The target is a CRM domain-containing protein from Rhodothermales, and the sequence used here may be just one domain of it.

Target sequence: MALTSKQRAHLRKLAHPLKPVLHLGKEGATVPTVRALRQAFNTRELAKVRVHDGGELGPREAAEALAAQVENTVVVSVAGRSAVLYRPDPDAPQIKLPQSKQA

The binder is a 94-residue minibinder that starts as: MSRRRRRRRLEREAIERFVRVGIPIMLRALERKGLRRPTPEEVEGAREELRRRLEEAVERARRAGEARAPDLGVNGGAILAELVREVAERLRRQ

Computed backbone of the complex, before any changes:
Amino acid sequence: MALTSKQRAHLRKLAHPLKPVLHLGKEGATVPTVRALRQAFNTRELAKVRVHDGGELGPREAAEALAAQVENTVVVSVAGRSAVLYRPDPDAPQIKLPQSKQA
Amino acid sequence: MSRRRRRRRLEREAIERFVRVGIPIMLRALERKGLRRPTPEEVEGAREELRRRLEEAVERARRAGEARAPDLGVNGGAILAELVREVAERLRRQ
């Protein structure tokens, strides 16, 4: 899934007031953490994650590795210790994204 | 398609999806550490090893009744981080 810069900015703005739904530590995305993220996406399309320590990977890379473990999920932004992840319902996305070029 | 066959297909797809993302992550991590760029042969070796470790972890989780398709169902990030550490150590010795 590819997002334009405009779409990422829109999602980042929407995510700004969100509280983190989970925390990543030095051990990265454990099985319970991945499960918790999937459960959070049952009631939302945007989730904020606190990244305390990326370990060997670095903060952005740790967030990307987490997102790769959940289907249809991408990292929107990473700023400081905060990462924003986006998982739209492929059939019924609720967040309206700024349009790309018309088909 | 049987439930078991469908599950195995989804597991393989999750593993390949993670490997596709994981190799670029490794390369960026190595570059950030100031290490030389791995050769194409070294990259392919790392890809094969990441896949193997993920397959082993998924199989172990399946035997324990813990795996859940379509997500990966194991800590792929930790597996990748360990591999990065090992590759980094190997590159430093050269």
């Amino acid at each position: 899934m590819a997002l334009t810069s405009k779409q990422r900015a829109h999602l980042r703005k929407l995510a700004h007031p969100l509280k983190p739904v989970l925390h990543l530590g030095k051990e990265g995305a454990t099985v319970p953490t991945v499960r918790a993220l999937r459960q959070a996406f049952n009631t939302r399309e945007l989730a904020k994650v606190r990244v305390h320590d990326g370990g060997e990977l670095g903060p952005r890379e740790a967030a990307e590795a987490l997102a790769a473990q959940v289907e249809n999920t991408v990292v929107v932004s990473v700023a400081g210790r905060s990462a924003v992840l986006y998982r739209p319902d492929p059939d019924a996305p609720q967040i309206k994204l700024p349009q790309s070029k018309q088909a | 398609m049987s439930r078991r066959r469908r599950r195995r297909r989804l597991e393989r797809e999750a593993i390949e999806r993670f490997v596709r993302v994981g190799i670029p992550i490794m390369l960026r991590a190595l570059e950030r550490k100031g290490l030389r760029r791995p050769t194409p042969e070294e990259v392919e070796g790392a890809r094969e090893e990441l896949r193997r470790r993920l397959e082993e972890a998924v199989e172990r989780a399946r035997r324990a009744g813990e795996a859940r398709a379509p997500d990966l169902g194991v800590n792929g990030g930790a597996i990748l981080a360990e591999l990065v550490r090992e590759v980094a150590e190997r590159l430093r010795r050269q």

The site centers on a target helix bearing E61, E64, A65, A68 and Q69, with E56 and L57 in the loop before it and E71 just beyond. Nearby are the target loop from E27 to T30 and a helix carrying V31, R35 and R38. The binder meets this surface with helix 1, helix 3 and the loop leading into helix 3.

All structures and outcomes here come from computation, not from an assay. Every edit is in the binder, and each design is compared with the parent sequence, meaning the best one so far.

D71N is computed to be neutral. The binder's loop aspartate forms a salt bridge with target R38. Asparagine gives up the charge but still rests against R38 and adds a hydrogen bond to the backbone of target E71. The salt bridge seems dispensable or compensated, and the parent sequence stays.

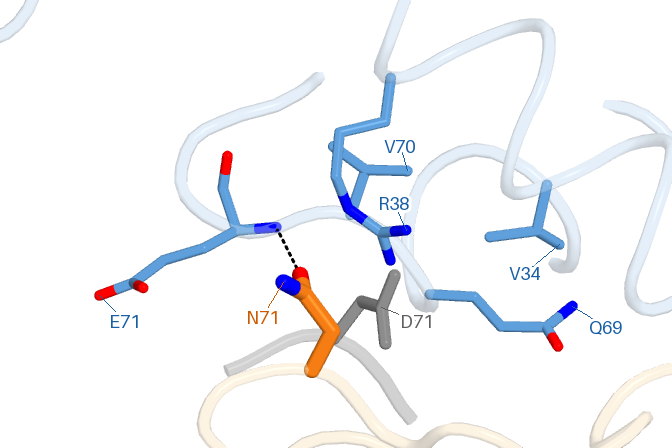
D71N near target R38 and E71, with the old side chain in gray, the new one in orange and target residues in blue. These views use one predicted model apiece and draw its polar contacts as dashes; the text follows the consensus of the predictions, so the two can differ.

Pairing D71N with N75M is computed to be unfavorable. Binder N71 now hydrogen bonds to target R38. Binder N75 bonds to the backbone of target E27 and A29 and lies against T30, whereas methionine only grazes target Q69. Since D71N alone is neutral, losing the polar side chain at 75 is the likely cost. Neither edit is kept.

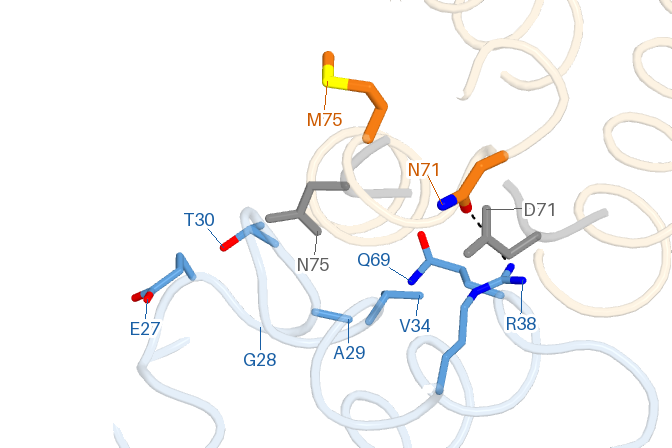
N75M and D71N with target E27, A29, T30, R38 and Q69.

G76Q, in helix 3, is computed to be favorable. Glycine offers target Q69 only a backbone hydrogen bond. Glutamine retains it, adds another and packs against Q69, so the gain plausibly comes from two amides that can each donate and accept hydrogen bonds. Meanwhile binder D71 moves its salt bridge from target R38 to R35, and binder P70 settles against R38. This design becomes the parent sequence.

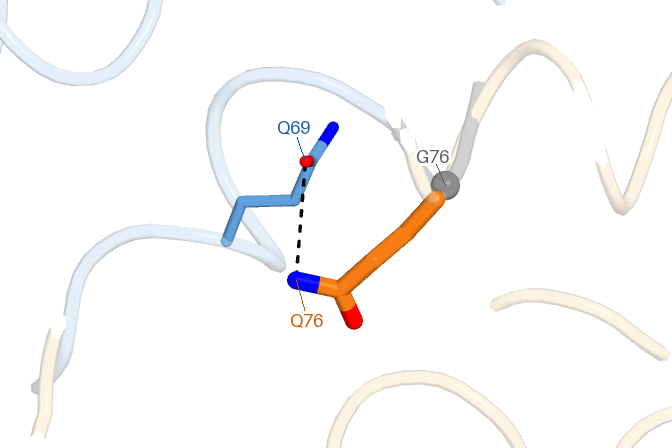
G76Q beside target Q69.

Together, I25V and G77S are computed to be favorable. In helix 1, isoleucine touches target L57, E61, E64 and A65, while the smaller valine keeps only L57 and E61. In helix 3, serine turns glycine's faint contacts into a hydrogen bond with target Q69. Binder R28 loses its salt bridge to target E64 but packs against E61. A closer fit or the new bond could explain the gain, and both edits carry forward.

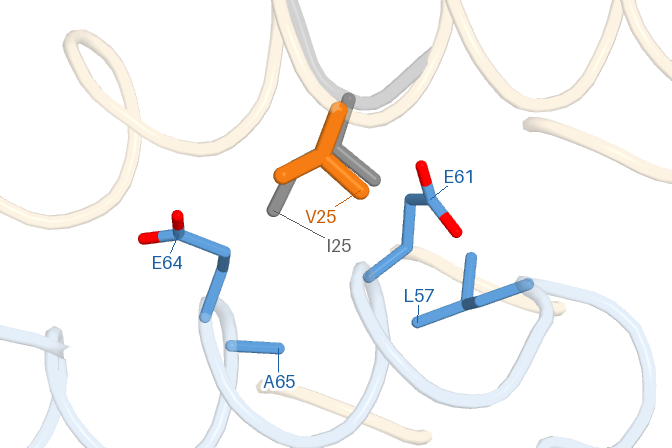
I25V facing target L57, E61, E64 and A65.

V25L, A29G and R32L make a design computed to be strongly unfavorable. All three helix 1 positions lose their hold on target L57. Leucine at 25 shifts toward target E64 and A65, glycine at 29 has no lasting contact, and leucine at 32 can form neither arginine's salt bridge to target E61 nor its bond to the L57 backbone. Binder L80, A81 and V84 also leave L57, suggesting that this whole patch loosens. The edits are dropped.

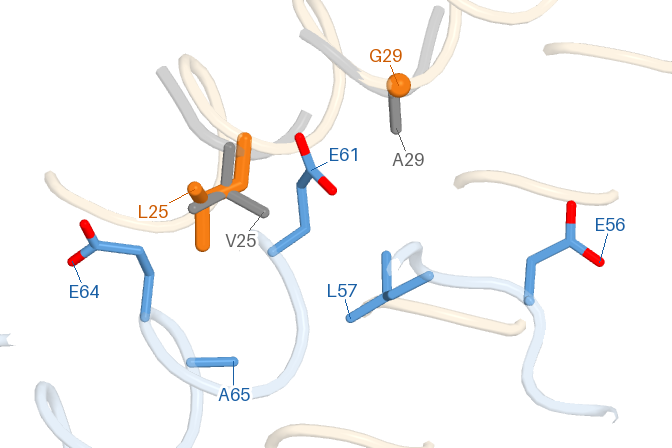
V25L and A29G near target L57, E61, E64 and A65.

For R32Y with V74W, the computed effect is strongly unfavorable. Tyrosine at 32 makes no stable contact, forfeiting arginine's links to target E61 and the L57 backbone, and binder V25 and A29 slip off L57. Tryptophan in the loop only brushes target V31, much as valine does. The lost arginine is a reasonable suspect, though tryptophan's bulk may contribute. The parent sequence stands.

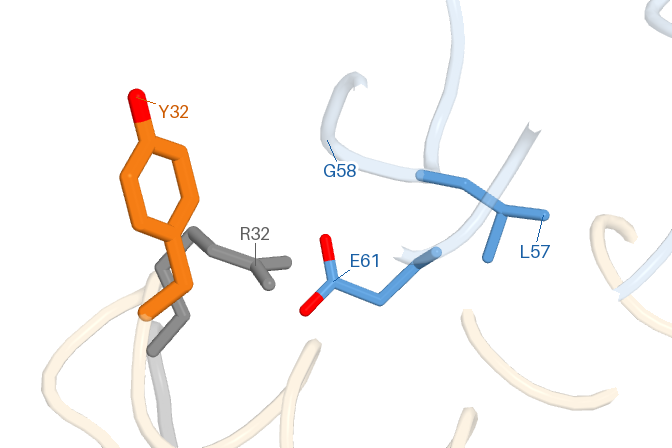
R32Y with target L57, G58 and E61.

The combination of R68Q and R85L is computed to be neutral. Glutamine removes a positive charge from the binder loop close to target R35 but makes no contact of its own. Leucine at 85 leans on target E56 as arginine does, while binder V84 loses touch with target E56 and L57. Any relief of repulsion is apparently small or offset, and neither edit is retained.

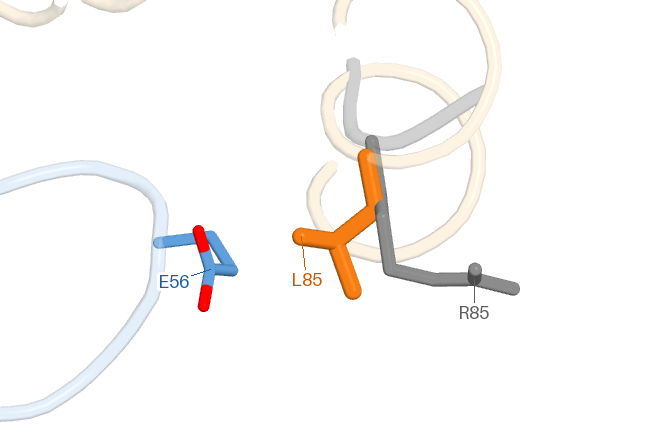
R85L next to target E56.

R17K, F18W and L80K are computed to be strongly unfavorable as a set. In the parent sequence, binder R17 bonds to the backbone of target A68 and touches E71, binder F18 covers target A65, A68 and Q69, and binder L80 meets target L57. The edited binder cannot be placed reliably, so its contacts are unknown. A larger ring over the alanines or a charge against leucine could be disruptive. All three are discarded.

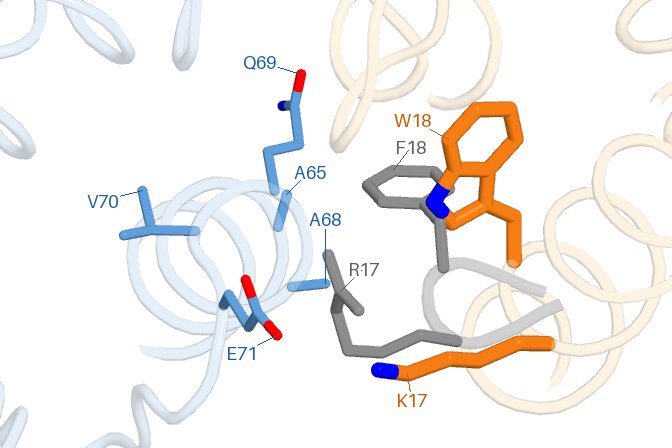
F18W and R17K near target A65, A68, Q69 and E71.

In the loop, R68Y with G73D is computed to be unfavorable. Tyrosine removes the like charge near target R35 without finding a partner, and aspartate replaces glycine's slight contact with target V31 by a salt bridge to R35. These contacts look helpful and do not explain the result. Perhaps the loop needs glycine's flexibility. The parent sequence is unchanged.

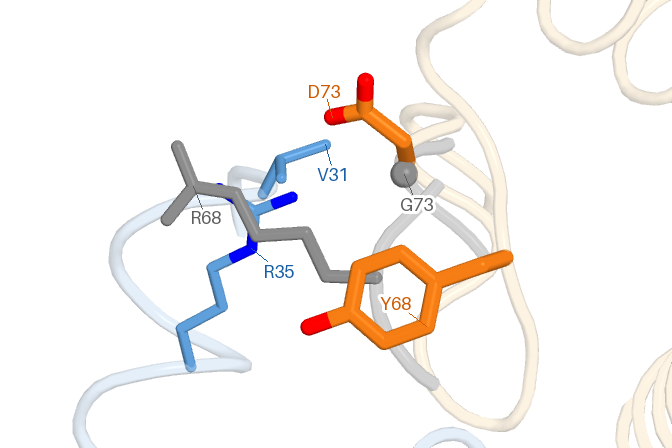
G73D and R68Y with target V31 and R35.

A design carrying R28K, P70E and Q76E is computed to be unfavorable. Lysine at 28 still touches target E61 but lacks arginine's salt bridge. Glutamate at 70 adds a backbone hydrogen bond to target R38, while glutamate at 76 stays against target Q69 without its backbone bond. Binder V25, A29 and R32 also lose contacts with target L57. Even similar side chains can rearrange an interface, though no single edit can be blamed, and none is kept.

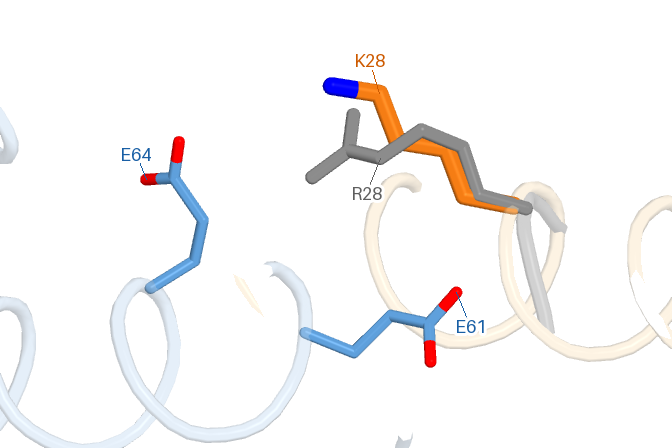
R28K beside target E61 and E64.

K33R, V58I and S77F are jointly computed to be unfavorable. Arginine at 33 preserves lysine's salt bridge to target E56 and adds a bond to its backbone. Position 58, in helix 2, stays clear of the target. Phenylalanine at 77 trades serine's bond to target Q69 for packing among target E27, G28, A29, L57, A62 and A65. Binder A29, R32 and L80 lose contacts with L57, so the ring may be wedging the surfaces apart. The design is set aside.

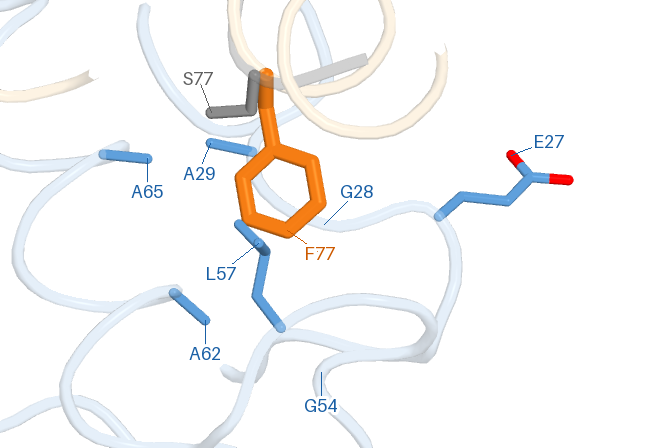
S77F among target E27, G28, A29, L57, A62 and A65.

On its own, E66L is computed to be neutral. The binder's loop glutamate has no steady partner, and with leucine there the backbone hydrogen bonds to target R35. Such a bond needs no particular side chain, which may be why the swap matters little. The parent sequence keeps E66.

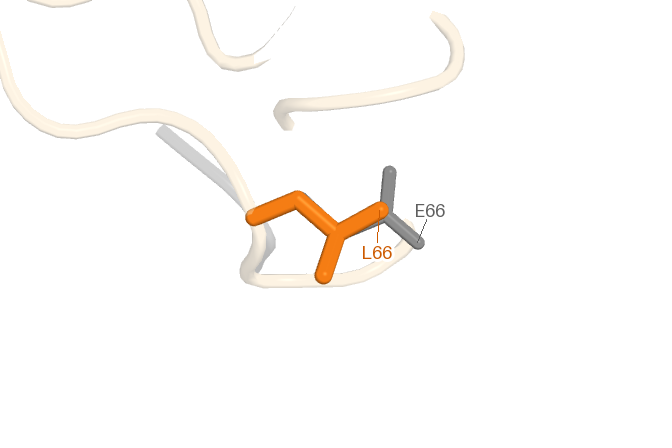
E66L, with no target residue close enough to be drawn.

With R28F, A81R and R85P, the computed outcome is strongly unfavorable. Phenylalanine at 28 touches target E61 but cannot pair with its charge. Arginine at 81 keeps alanine's contact with target L57 and reaches the backbone of target E27. Proline at 85 loses target E56 and, lacking a backbone NH, may distort helix 3. Binder A29 and R32 also lose contacts with L57. Several causes are plausible, and none of the edits continues.

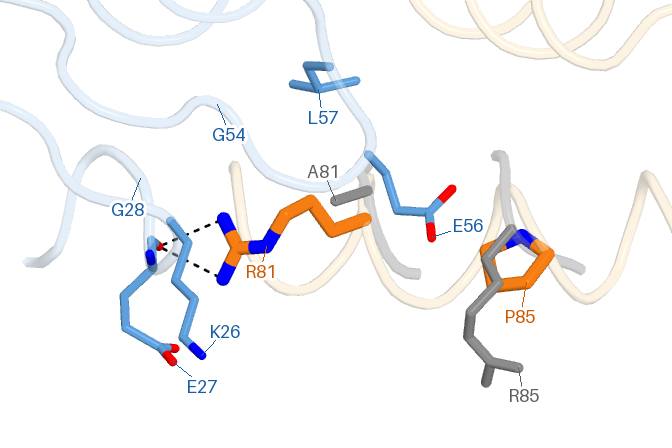
A81R and R85P near target E27, E56 and L57.

V25F plus E66D is computed to be strongly unfavorable. Binder V25 fits against target L57 and E61, while binder E66 has no regular contact. No trustworthy placement emerges for the edited binder. Because position 66 tolerates leucine, crowding by the ring at 25 is the likelier cause, although aspartate is not tested alone. Both edits are left behind.

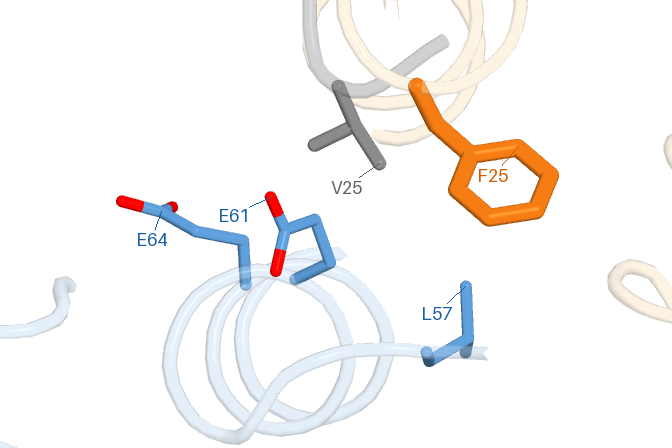
V25F facing target L57, E61 and E64.

A81S is computed to make little difference. Alanine in helix 3 packs against target L57, whereas the more polar serine contacts target E56, and binder R28 regains its salt bridge to target E64. The position seems to accept either small side chain, and the parent sequence retains alanine.

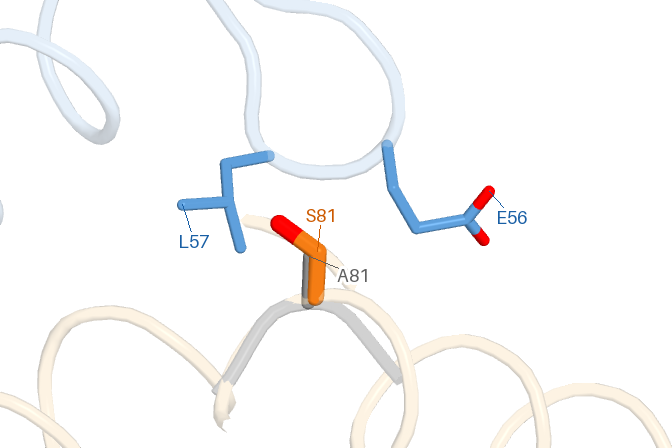
A81S with target E56 and L57.

The edits K33Q, V58A and N75D are computed to be favorable together. Glutamine at 33 replaces lysine's salt bridge to target E56 with a hydrogen bond, and position 58 remains off the interface. Binder N75, by now only skimming the target, becomes an aspartate that packs on target T30 and bonds to the V31 backbone. Binder S77 gains contact with target G28, although binder R17, F18 and V25 each lose a contact. A carboxylate suits backbone NH groups, so firmer loop anchoring is plausible but not isolated. All three edits enter the parent sequence.

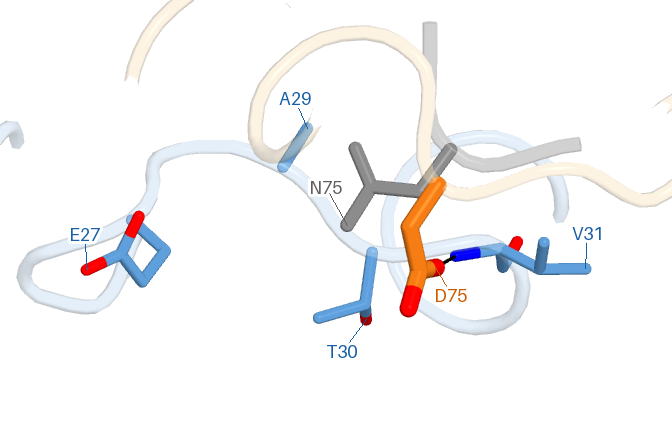
N75D beside target E27, A29, T30 and V31.

For E66M, the computed effect is neutral. Binder E66 now makes the backbone hydrogen bond to target R35 itself, and methionine simply preserves it. As with leucine, the side chain appears to add little, so glutamate stays.

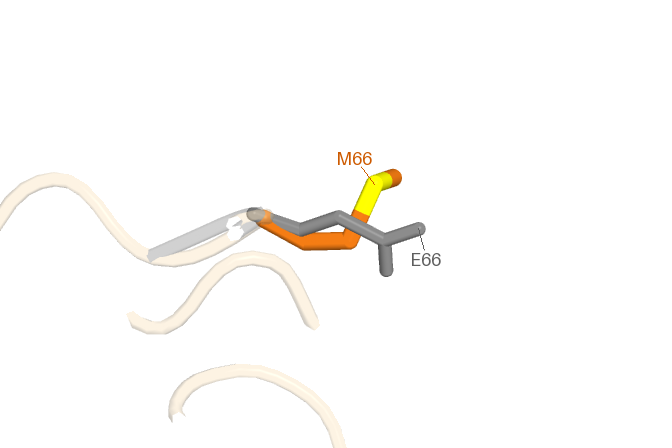
E66M, with no target residue near enough to be shown.

V84F, in helix 3, is computed to be neutral. Valine touches target E56, and phenylalanine extends to L57 as well. Binder R17, F18 and V25 gain contacts elsewhere, while binder R28, Q33 and D75 lose some. The changes may cancel, and the edit is not adopted.

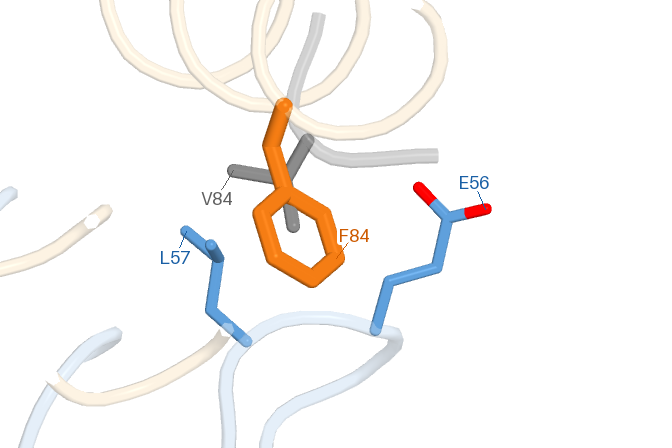
V84F against target E56 and L57.

The best design overall carries I25V, K33Q, V58A, N75D, G76Q and G77S. It is computed to be much more favorable than the start, with a confidently predicted interface.

Final sequence: MSRRRRRRRLEREAIERFVRVGIPVMLRALERQGLRRPTPEEVEGAREELRRRLEEAAERARRAGEARAPDLGVDQSAILAELVREVAERLRRQ

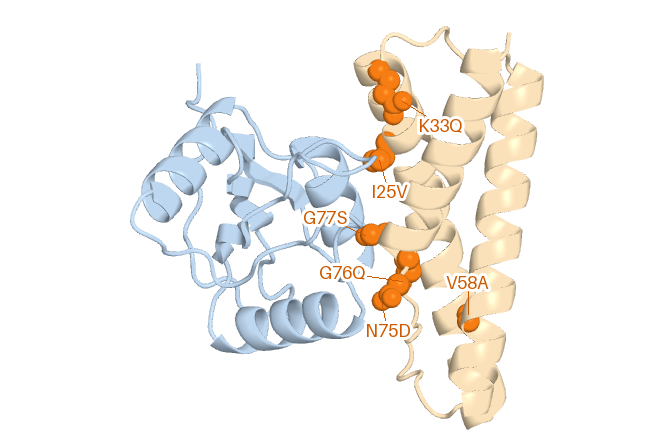
The final complex, with the target in pale blue, the binder in pale orange and side chains that differ from the start as orange spheres.

Against this target, the predictions favor polar partners around target Q69: glutamine at binder 76, the only edit to help on its own, and a small serine at 77. They favor a short hydrogen bond acceptor at binder 75, with aspartate meeting target T30 and the V31 backbone. Along the target helix, the best design uses binder F18 and V21 to cover target E64, A65, A68 and Q69, with binder R17 bonding to the A68 backbone and a compact valine at 25 against target E61.

The predictions also favor keeping arginine at binder 28 and 32 near the acidic target E61, since every design replacing either fares worse, though always alongside other edits. Target L57 is met by a small residue at binder 81, and target E56 by a polar residue at 33 and packing from 84 and 85. Binder 66, 71 and 84 tolerate some change.

The designs computed to be unfavorable suggest avoiding aromatic rings at binder 25 and 77, methionine at 75, proline in helix 3, and edits that pull several binder residues off target L57 at once. Extra contacts or salt bridges do not by themselves guarantee stronger predicted binding.